The target is sarcosine oxidase subunit gamma from an unclassified Mesorhizobium.

Target sequence: MTDLSHGRTAIRIAGPKAEWVLAKFFAIDFALPAFPIGSGRSTTHHDVFAQIQRTGADQFDIYVFRSFARSFWKALCHASEEVGYEVQ

Starting minibinder sequence: GRRTLRLFGGVLIEILDEDMVRRAVRYWRRRGIDPDRSVRVPFDGEPAALYLRRDPETGRLRLFLRLLDPDEADEPLVNFDEVLSDDDQ

This is the structural model for those sequences.
């Protein structure tokens, strides 16, 4: 369990599509009625344990162990890129 | 000219790790980078940008990450660990 001895790091995702991006990773209902502001959930995705707090209407703070942080951030960036796919 | 920080499909991604923010601030200062300029880094072979922005309410510097569109990737990439590592370089 050496990875767990190094503590956690946090990333914040914010914006009108934050729920949609997070729903791609976690089997949680992120809609405001199911996940009120100020509440938190603990969950996993592909062996990444995450503690997720809704800190605003369109804002979430996500805590993961530092050893998993870079792979999680990369995946989150990719999911955010998919949200930006639009036809103009 | 300065550019407004662009949303990634309607989201912003912020790195909250205080040590990483501190290291990024040192990198900007050590390299003399304009505070309004991003630093470009690779993420699994894809170009991304790190941004420092001052929070108007708290005065603290905040660190943001986004992937770059193909037409934004016109500057050299800097190694991710060089910007955010534990190195006091």
């Amino acid at each position: 369990m050496t990875d767990l001895s190094h503590g956690r790091t946090a990333i914040r995702i914010a914006g009108p599509k934050a729920e949609w991006v997070l729903a791609k990773f976690f089997a949680i209902d992120f809609a405001l009625p199911a996940f009120p502001i100020g509440s938190g959930r603990s969950t996993t995705h592909h062996d990444v344990f995450a503690q997720i707090q809704r800190t605003g209407a369109d804002q979430f703070d996500i805590y993961v162990f530092r050893s998993f942080a870079r792979s999680f951030w990369k995946a989150l960036c990719h999911a955010s890129e998919e949200v930006g796919y639009e036809v103009q | 000219g300065r550019r407004t920080l662009r949303l990634f499909g309607g989201v912003l991604i912020e790195i909250l790790d205080e040590d990483m923010v501190r290291r990024a601030v040192r990198y900007w200062r050590r390299r003399g980078i304009d505070p309004d300029r991003s630093v470009r880094v690779p993420f699994d072979g894809e170009p991304a940008a790190l941004y420092l922005r001052r929070d108007p309410e708290t005065g603290r510097l905040r660190l943001f990450l986004r992937l770059l569109d193909p037409d934004e990737a016109d500057e050299p990439l800097v190694n991710f660990d060089e910007v955010l590592s534990d190195d006091d370089q």

All structures and binding outcomes here are computed predictions, not measurements.

## Step 1

How does predicted affinity change with the binder edit Leu16Tyr?

It falls, and the starting design remains the baseline. Binder Leu16, in a loop, makes a backbone hydrogen bond with target Ala10 and nestles against Ala10, Ile11, Arg12 and Asp61. The variant cannot be placed reliably, but tyrosine may be too bulky here.

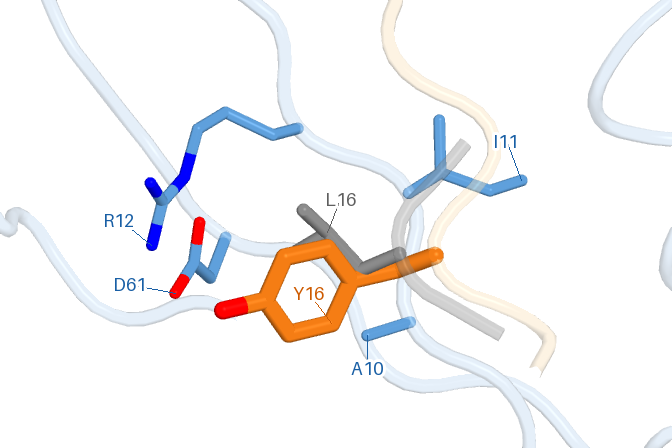
Leu16Tyr, with the old side chain gray, the new one orange, and target Ala10, Ile11, Arg12 and Asp61 blue. Only one of the repeated predictions is pictured each time, with dashes for its possible hydrogen bonds; the description keeps to bonds found in a majority of the models.

## Step 2

How would binding shift if the binder took on Glu14Tyr/Leu16Ser?

It is predicted to weaken sharply, so the baseline stands. Binder Glu14 holds target Arg12 by a backbone hydrogen bond and a salt bridge. No dependable pose emerges, but tyrosine removes that charge and serine removes most of Leu16's packing surface. Either could hurt.

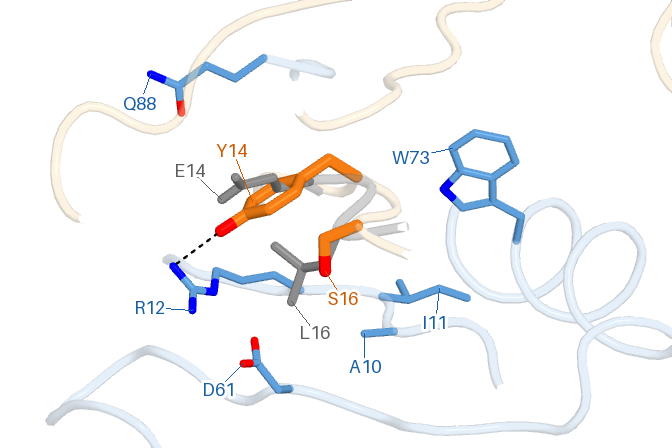
Glu14Tyr/Leu16Ser beside target Ala10, Ile11, Arg12 and Asp61.

## Step 3

At a best estimate, does Glu14Gln/Ile15Phe strengthen, weaken or preserve binding?

It weakens binding, by this estimate, and is dropped. Glutamine cannot keep the salt bridge to target Arg12, and phenylalanine may crowd target Trp73, where binder Ile15 rests. With the pose uncertain and the edits paired, neither can be singled out.

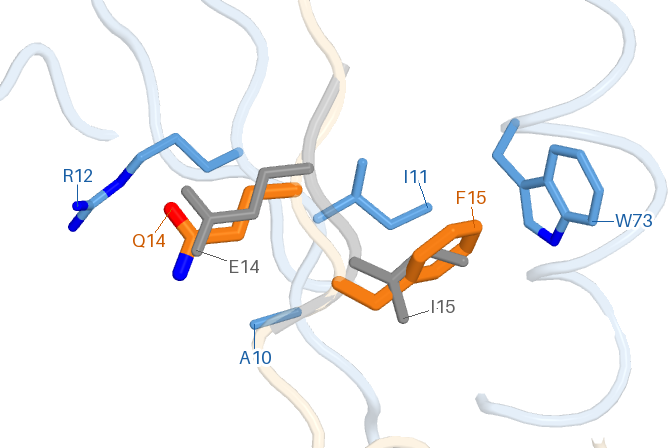
Glu14Gln/Ile15Phe near target Arg12 and Trp73.

## Step 4

How does binding shift, if at all, with the Val11Tyr variant?

Predicted binding shifts downward, so valine stays. Binder Val11, in a loop, tucks among target Ile13, Ala14, Lys17 and Ala18. A large ring may not fit this niche, though the variant's placement is unresolved.

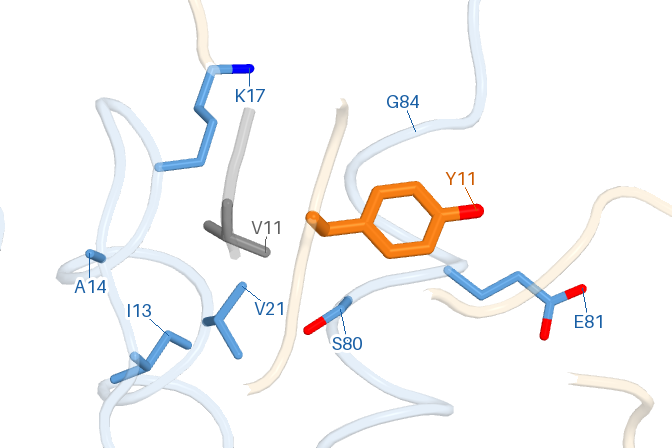
Val11Tyr laid onto the earlier pose, with target Ile13, Ala14, Lys17 and Ser80.

## Step 5

Assume Gly9Ala is introduced. Is binding predicted to drop?

No, it is predicted to rise, and this becomes the baseline. Binder Gly9 only grazes target Lys17, Val83 and Gly84, and alanine only grazes target Pro16. These contacts do not explain the gain; alanine may make the loop less flexible.

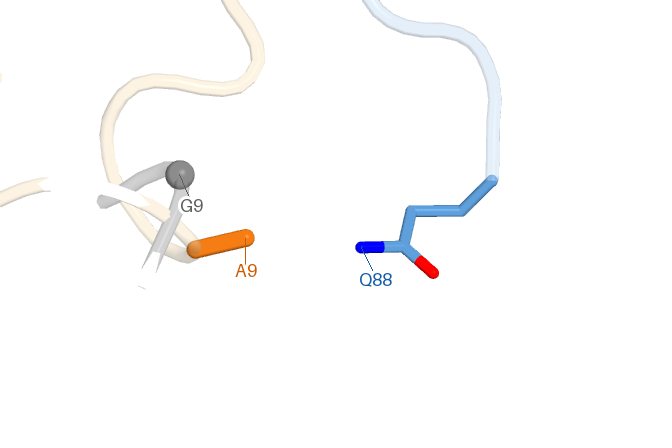
Gly9Ala with target Gln88, the old binder laid onto the new pose.

## Step 6

What change in predicted affinity results from Arg6Val?

It holds about steady, and the edit is not kept. Binder Arg6 brushes target Gly84 and Tyr85 from a loop, while valine makes no lasting contact. Such light touches appear to contribute little in this baseline.

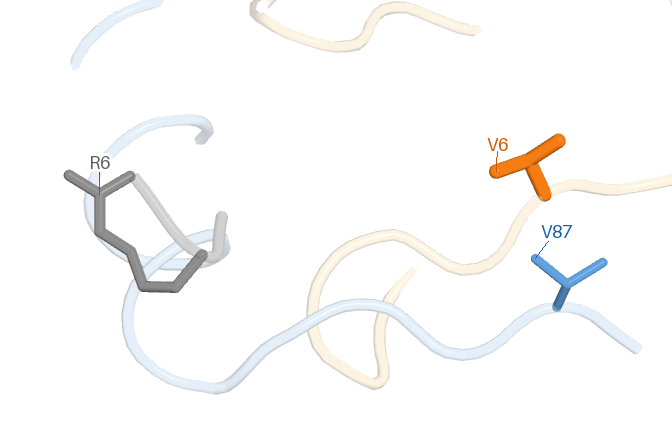
Arg6Val with target Val87, the old binder laid onto the new pose.

## Step 7

If the binder took on Val11Met/Glu14Leu/Glu46Tyr, how would binding shift?

It is expected to weaken greatly, leaving the baseline unchanged. Binder Val11 lies against target Ile13, Lys17, Ala18 and Ser80. Binder Glu14 now holds target Arg12 only through the backbone, and binder Glu46 has no steady partner. A lost salt bridge therefore cannot explain the result, and the variant yields no trustworthy pose.

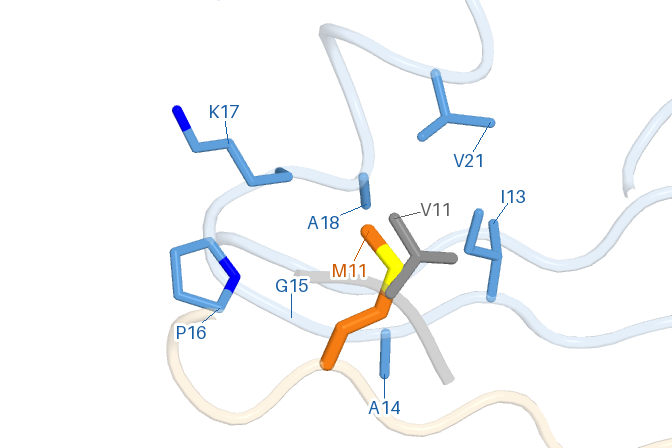
Val11Met among target Ile13, Ala14, Lys17 and Ala18.

## Step 8

Is Arg2His/Arg62Tyr estimated to strengthen, weaken or preserve binding?

It weakens binding greatly, by this estimate, and both arginines stay. Binder Arg2 has no persistent target contact, while binder Arg62 sits near the like charge of target Arg12. Removing that repulsion looks helpful, so the contacts do not explain the loss, and the new pose is uncertain.

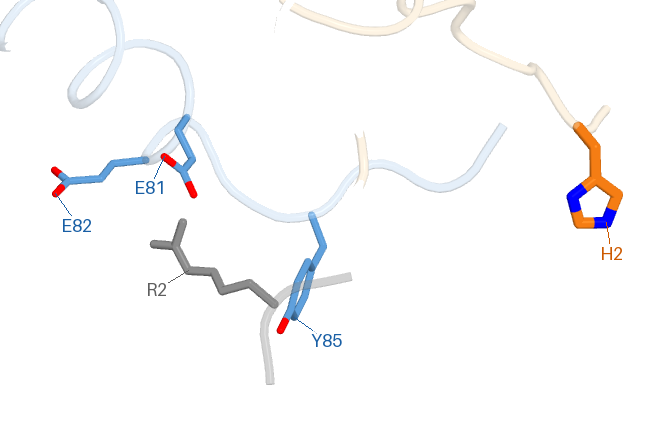
Arg2His laid onto the earlier pose, with target Glu81, Glu82 and Tyr85.

## Step 9

Which way, if any, does binding move with Leu12Asn/Arg23Ala?

Predicted binding moves far upward, giving a new baseline. Binder position 12 keeps its backbone hydrogen bond with target Ala14, and helix position 23 has no steady contact before or after. Elsewhere, binder Asp17 gains a hydrogen bond to the backbone of target Ala10. The strand may seat better, but neither edit alone can take credit.

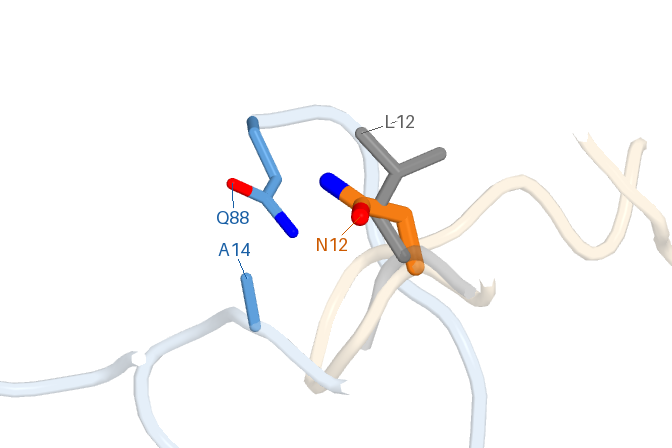
Leu12Asn beside target Ala14 and Gln88.

## Step 10

Suppose Asn12Asp is introduced. Is binding predicted to drop?

Yes, it is predicted to drop steeply, so asparagine stays. The backbone bond to target Ala14 survives, but the binder shifts and its Asp17 loses the bond to target Ala10. Since the two side chains are similar in size, the added negative charge is a plausible cause.

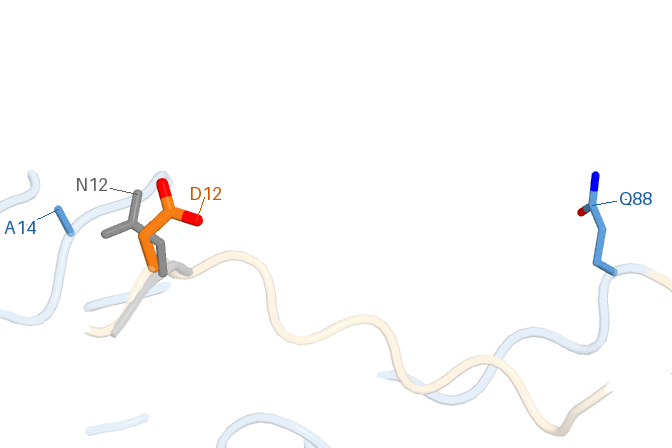
Asn12Asp beside target Ala14 and Gln88.

## Step 11

How does predicted affinity respond to Val11Ala/Asp81Glu?

It falls sharply, and the baseline holds. Binder Val11 touches target Ile13, Ala14, Lys17, Ala18 and Ser80, whereas alanine reaches only Ile13. Binder position 81 keeps its salt bridge to target Arg70, but binder Asp17 loses its bond to target Ala10. An underfilled niche is the likelier cause, though the edits are not separated.

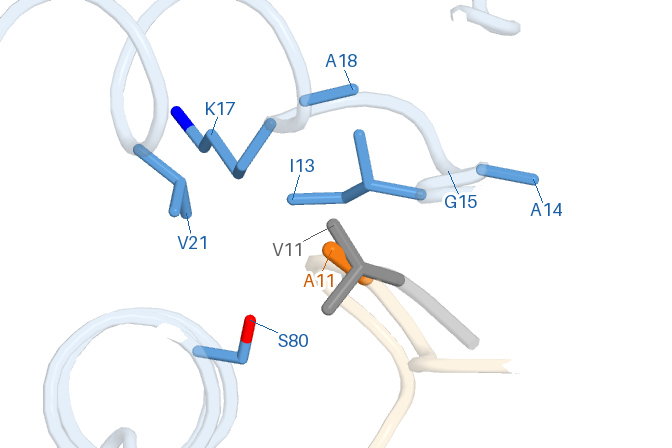
Val11Ala among target Ile13, Ala14, Lys17, Ala18 and Ser80.

## Step 12

How would binding shift if the binder acquired Glu46Leu?

It is predicted to weaken, so glutamate stays. Binder Glu46 lies near the like charge of target Glu81, and leucine makes no stable contact. Binder Glu14 also regains its salt bridge with target Arg12. Both changes look favorable, leaving the loss unexplained.

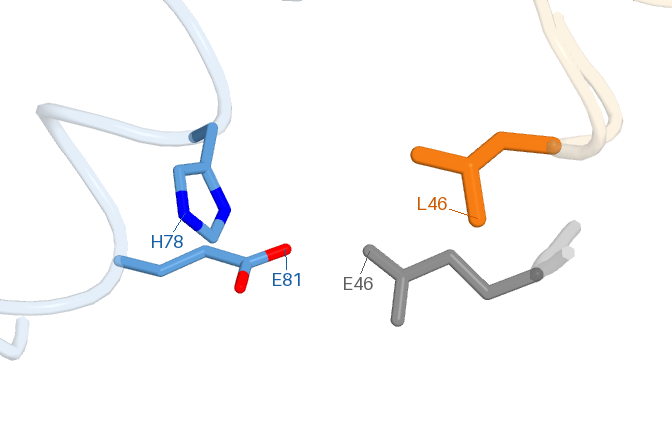
Glu46Leu near target His78 and Glu81.

## Step 13

What is the best estimate for Ile15Val/Leu67Phe: stronger, weaker or preserved binding?

Much weaker, by this estimate, and neither edit is kept. Binder Ile15 leans on target Trp73, and binder Leu67 on target Cys77 and Glu81. Valine may reach too little or phenylalanine crowd too much, but there is no reliable pose to check.

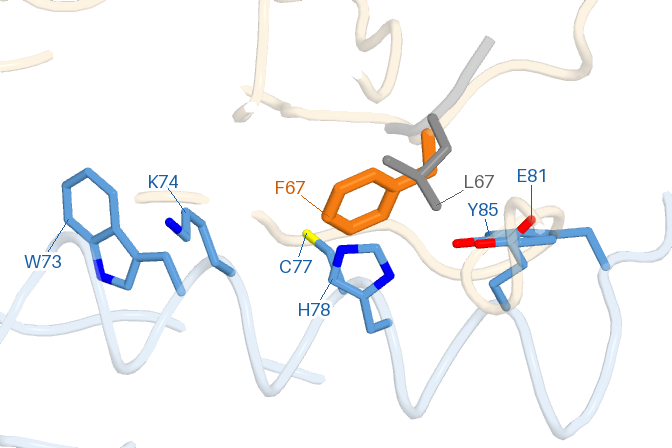
Leu67Phe laid onto the earlier pose, with target Cys77, His78 and Glu81.

## Step 14

How, if at all, does binding shift with Arg6Ile/Leu84Phe?

Modelled binding shifts downward, and the baseline stands. Binder Arg6 now rests on target Tyr85, and binder Leu84, in a helix, on target Trp73. Neither replacement holds a contact, and binder Asp17 loses its bond to target Ala10. Any of these losses could contribute.

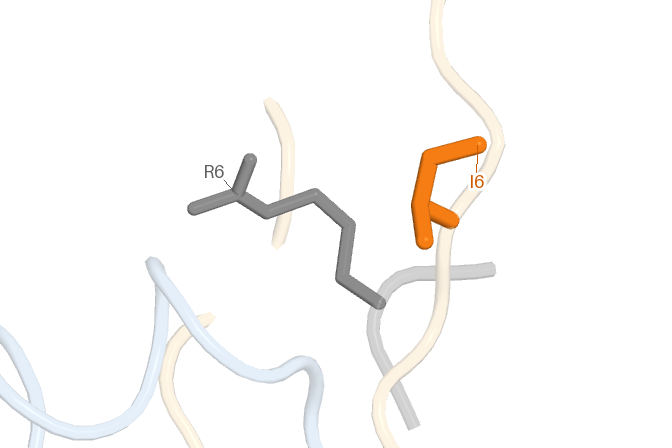
Arg6Ile, the old binder laid onto the new pose, with no target residue close enough to draw.

## Step 15

Assume Ala9Tyr/Val11Tyr/Asn12Trp is introduced. Is a drop in binding predicted?

Yes, a large drop is predicted, and the edits are discarded. Binder Ala9 skims target Pro16, binder Val11 fills the niche by target Ile13, and binder Asn12 pairs with target Ala14. Three large rings may overcrowd this stretch, consistent with Val11Tyr alone, although the pose is unresolved.

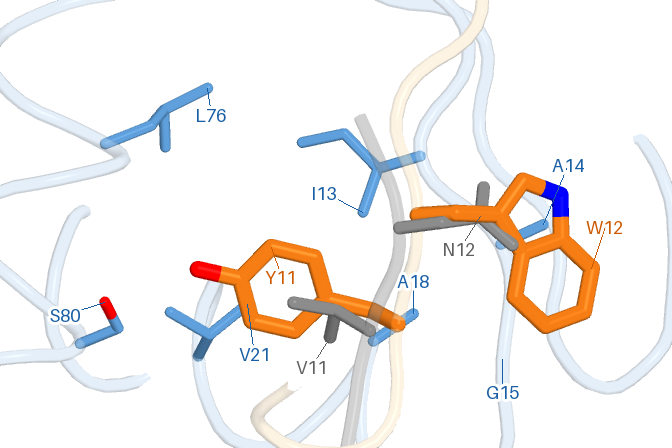
Val11Tyr/Asn12Trp near target Ile13, Ala14, Ala18 and Ser80.

## Step 16

What happens to predicted affinity with Asp17Trp/Leu84Ala?

It falls steeply, so the baseline stays. Binder Asp17 hydrogen-bonds to target Thr9 and Ala10 and forms a salt bridge with target Arg66. Tryptophan cannot reproduce that network, and alanine offers target Trp73 less surface than binder Leu84 does. Both may matter, but the variant has no dependable pose.

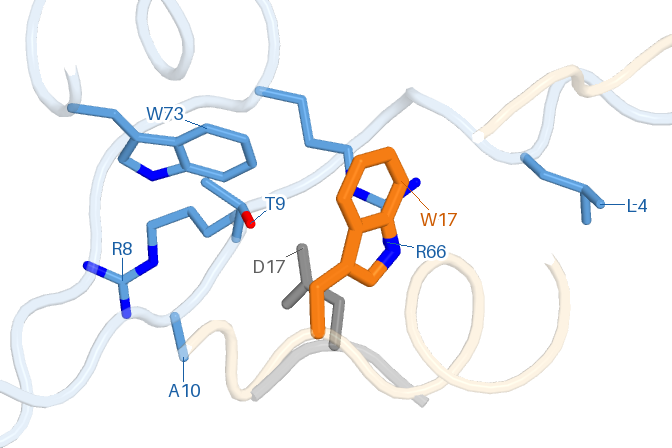
Asp17Trp laid onto the earlier pose, with target Thr9, Ala10 and Arg66.

## Step 17

How would binding shift if the binder took on Val11Ile/Phe43Ile/Ala48Leu?

It is predicted to strengthen, and all three edits enter the baseline. Binder Ile11 keeps most of valine's contacts, exchanging target Ala14 for Gly15. Binder Ile43 meets target Arg70 and Trp73, where phenylalanine met Trp73, Lys74 and Cys77. Binder Leu48 reaches target Lys74, which alanine did not. Binder Asp44 also gains contact with target Ser71, while binder Leu16 leaves target Asp61. The branched side chains may fit better together, though their separate contributions are unknown.

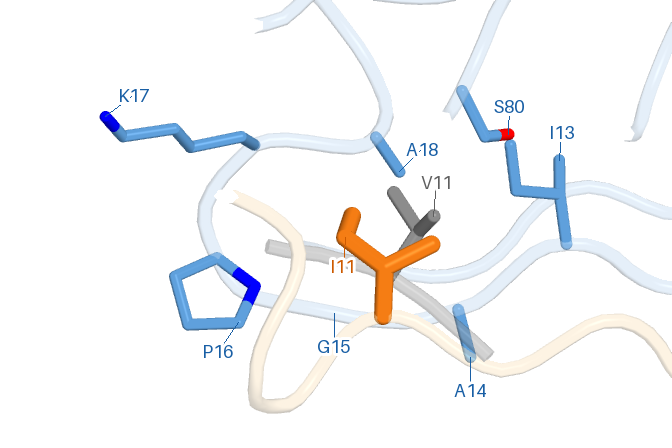
Val11Ile among target Ile13, Gly15, Lys17, Ala18 and Ser80.

## Step 18

Does Arg6Tyr/Leu16Lys/Arg66Gln, at a best estimate, strengthen, weaken or preserve binding?

It weakens binding greatly, by this estimate, and is dropped. Binder positions 6 and 66 make glancing contacts at most, before and after. Binder Lys16 keeps the backbone bond to target Ala10, but loses target Ile11 and brings positive charge near target Arg12. The pose shifts: binder Asp17, Ile43 and Asp44 lose target Ala10, Arg70 and Ser71 respectively, although binder Leu84 regains target Trp73. Repulsion at Lys16 is a plausible but unisolated cause.

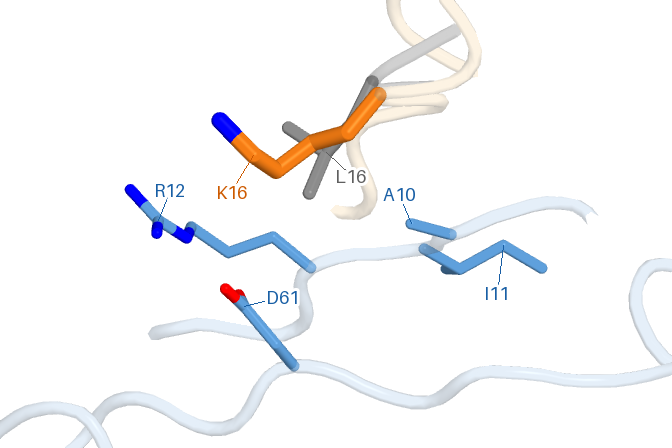
Leu16Lys beside target Ala10, Ile11, Arg12 and Asp61.

## What this target wants

The best design comes from step 17. It carries Gly9Ala/Val11Ile/Leu12Asn/Arg23Ala/Phe43Ile/Ala48Leu, has a confidently modelled interface, and is predicted to bind far better than the start.

Final sequence: GRRTLRLFAGINIEILDEDMVRAAVRYWRRRGIDPDRSVRVPIDGEPLALYLRRDPETGRLRLFLRLLDPDEADEPLVNFDEVLSDDDQ

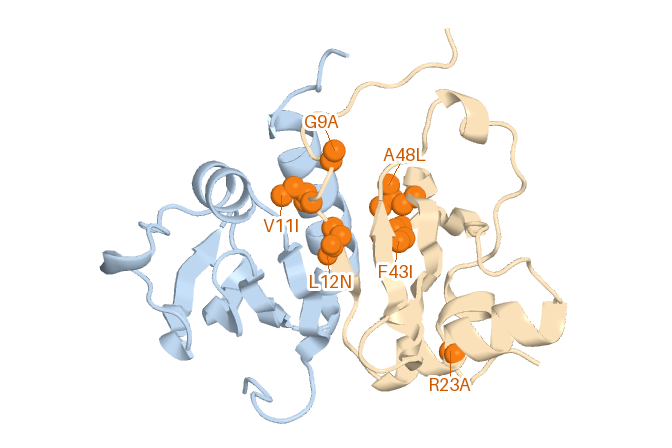
The final complex, with the target pale blue, the binder pale orange, and side chains that differ from the start as orange spheres.

The predictions favor a binder strand whose positions 12, 14 and 16 pair backbone to backbone with target Ala14, Arg12 and Ala10. Along it, they favor medium, branched hydrophobic side chains: valine or isoleucine at 11, isoleucine at 13 and 15, and leucine at 16. Small alanine suits position 9, neutral asparagine suits 12, and aspartate at 17 ties together target Thr9, Ala10 and Arg66.

Against the target helix bearing Trp73, Lys74 and Cys77, the favored design sets nonpolar binder residues Met20, Ile43, Leu48, Leu65, Leu67 and Phe80. Around them, binder Asp19, Asp44 and Asp81 form salt bridges with target Arg66, Lys74 and Arg70 respectively. Several of these positions are never varied, so their support is structural only.

The predictions disfavor tyrosine at binder position 11 or 16, aspartate at 12 and leucine at 46. Less directly, the combined edits argue against shrinking 11 or 16, placing positive charge at 16, and giving up the acidic side chain at 17.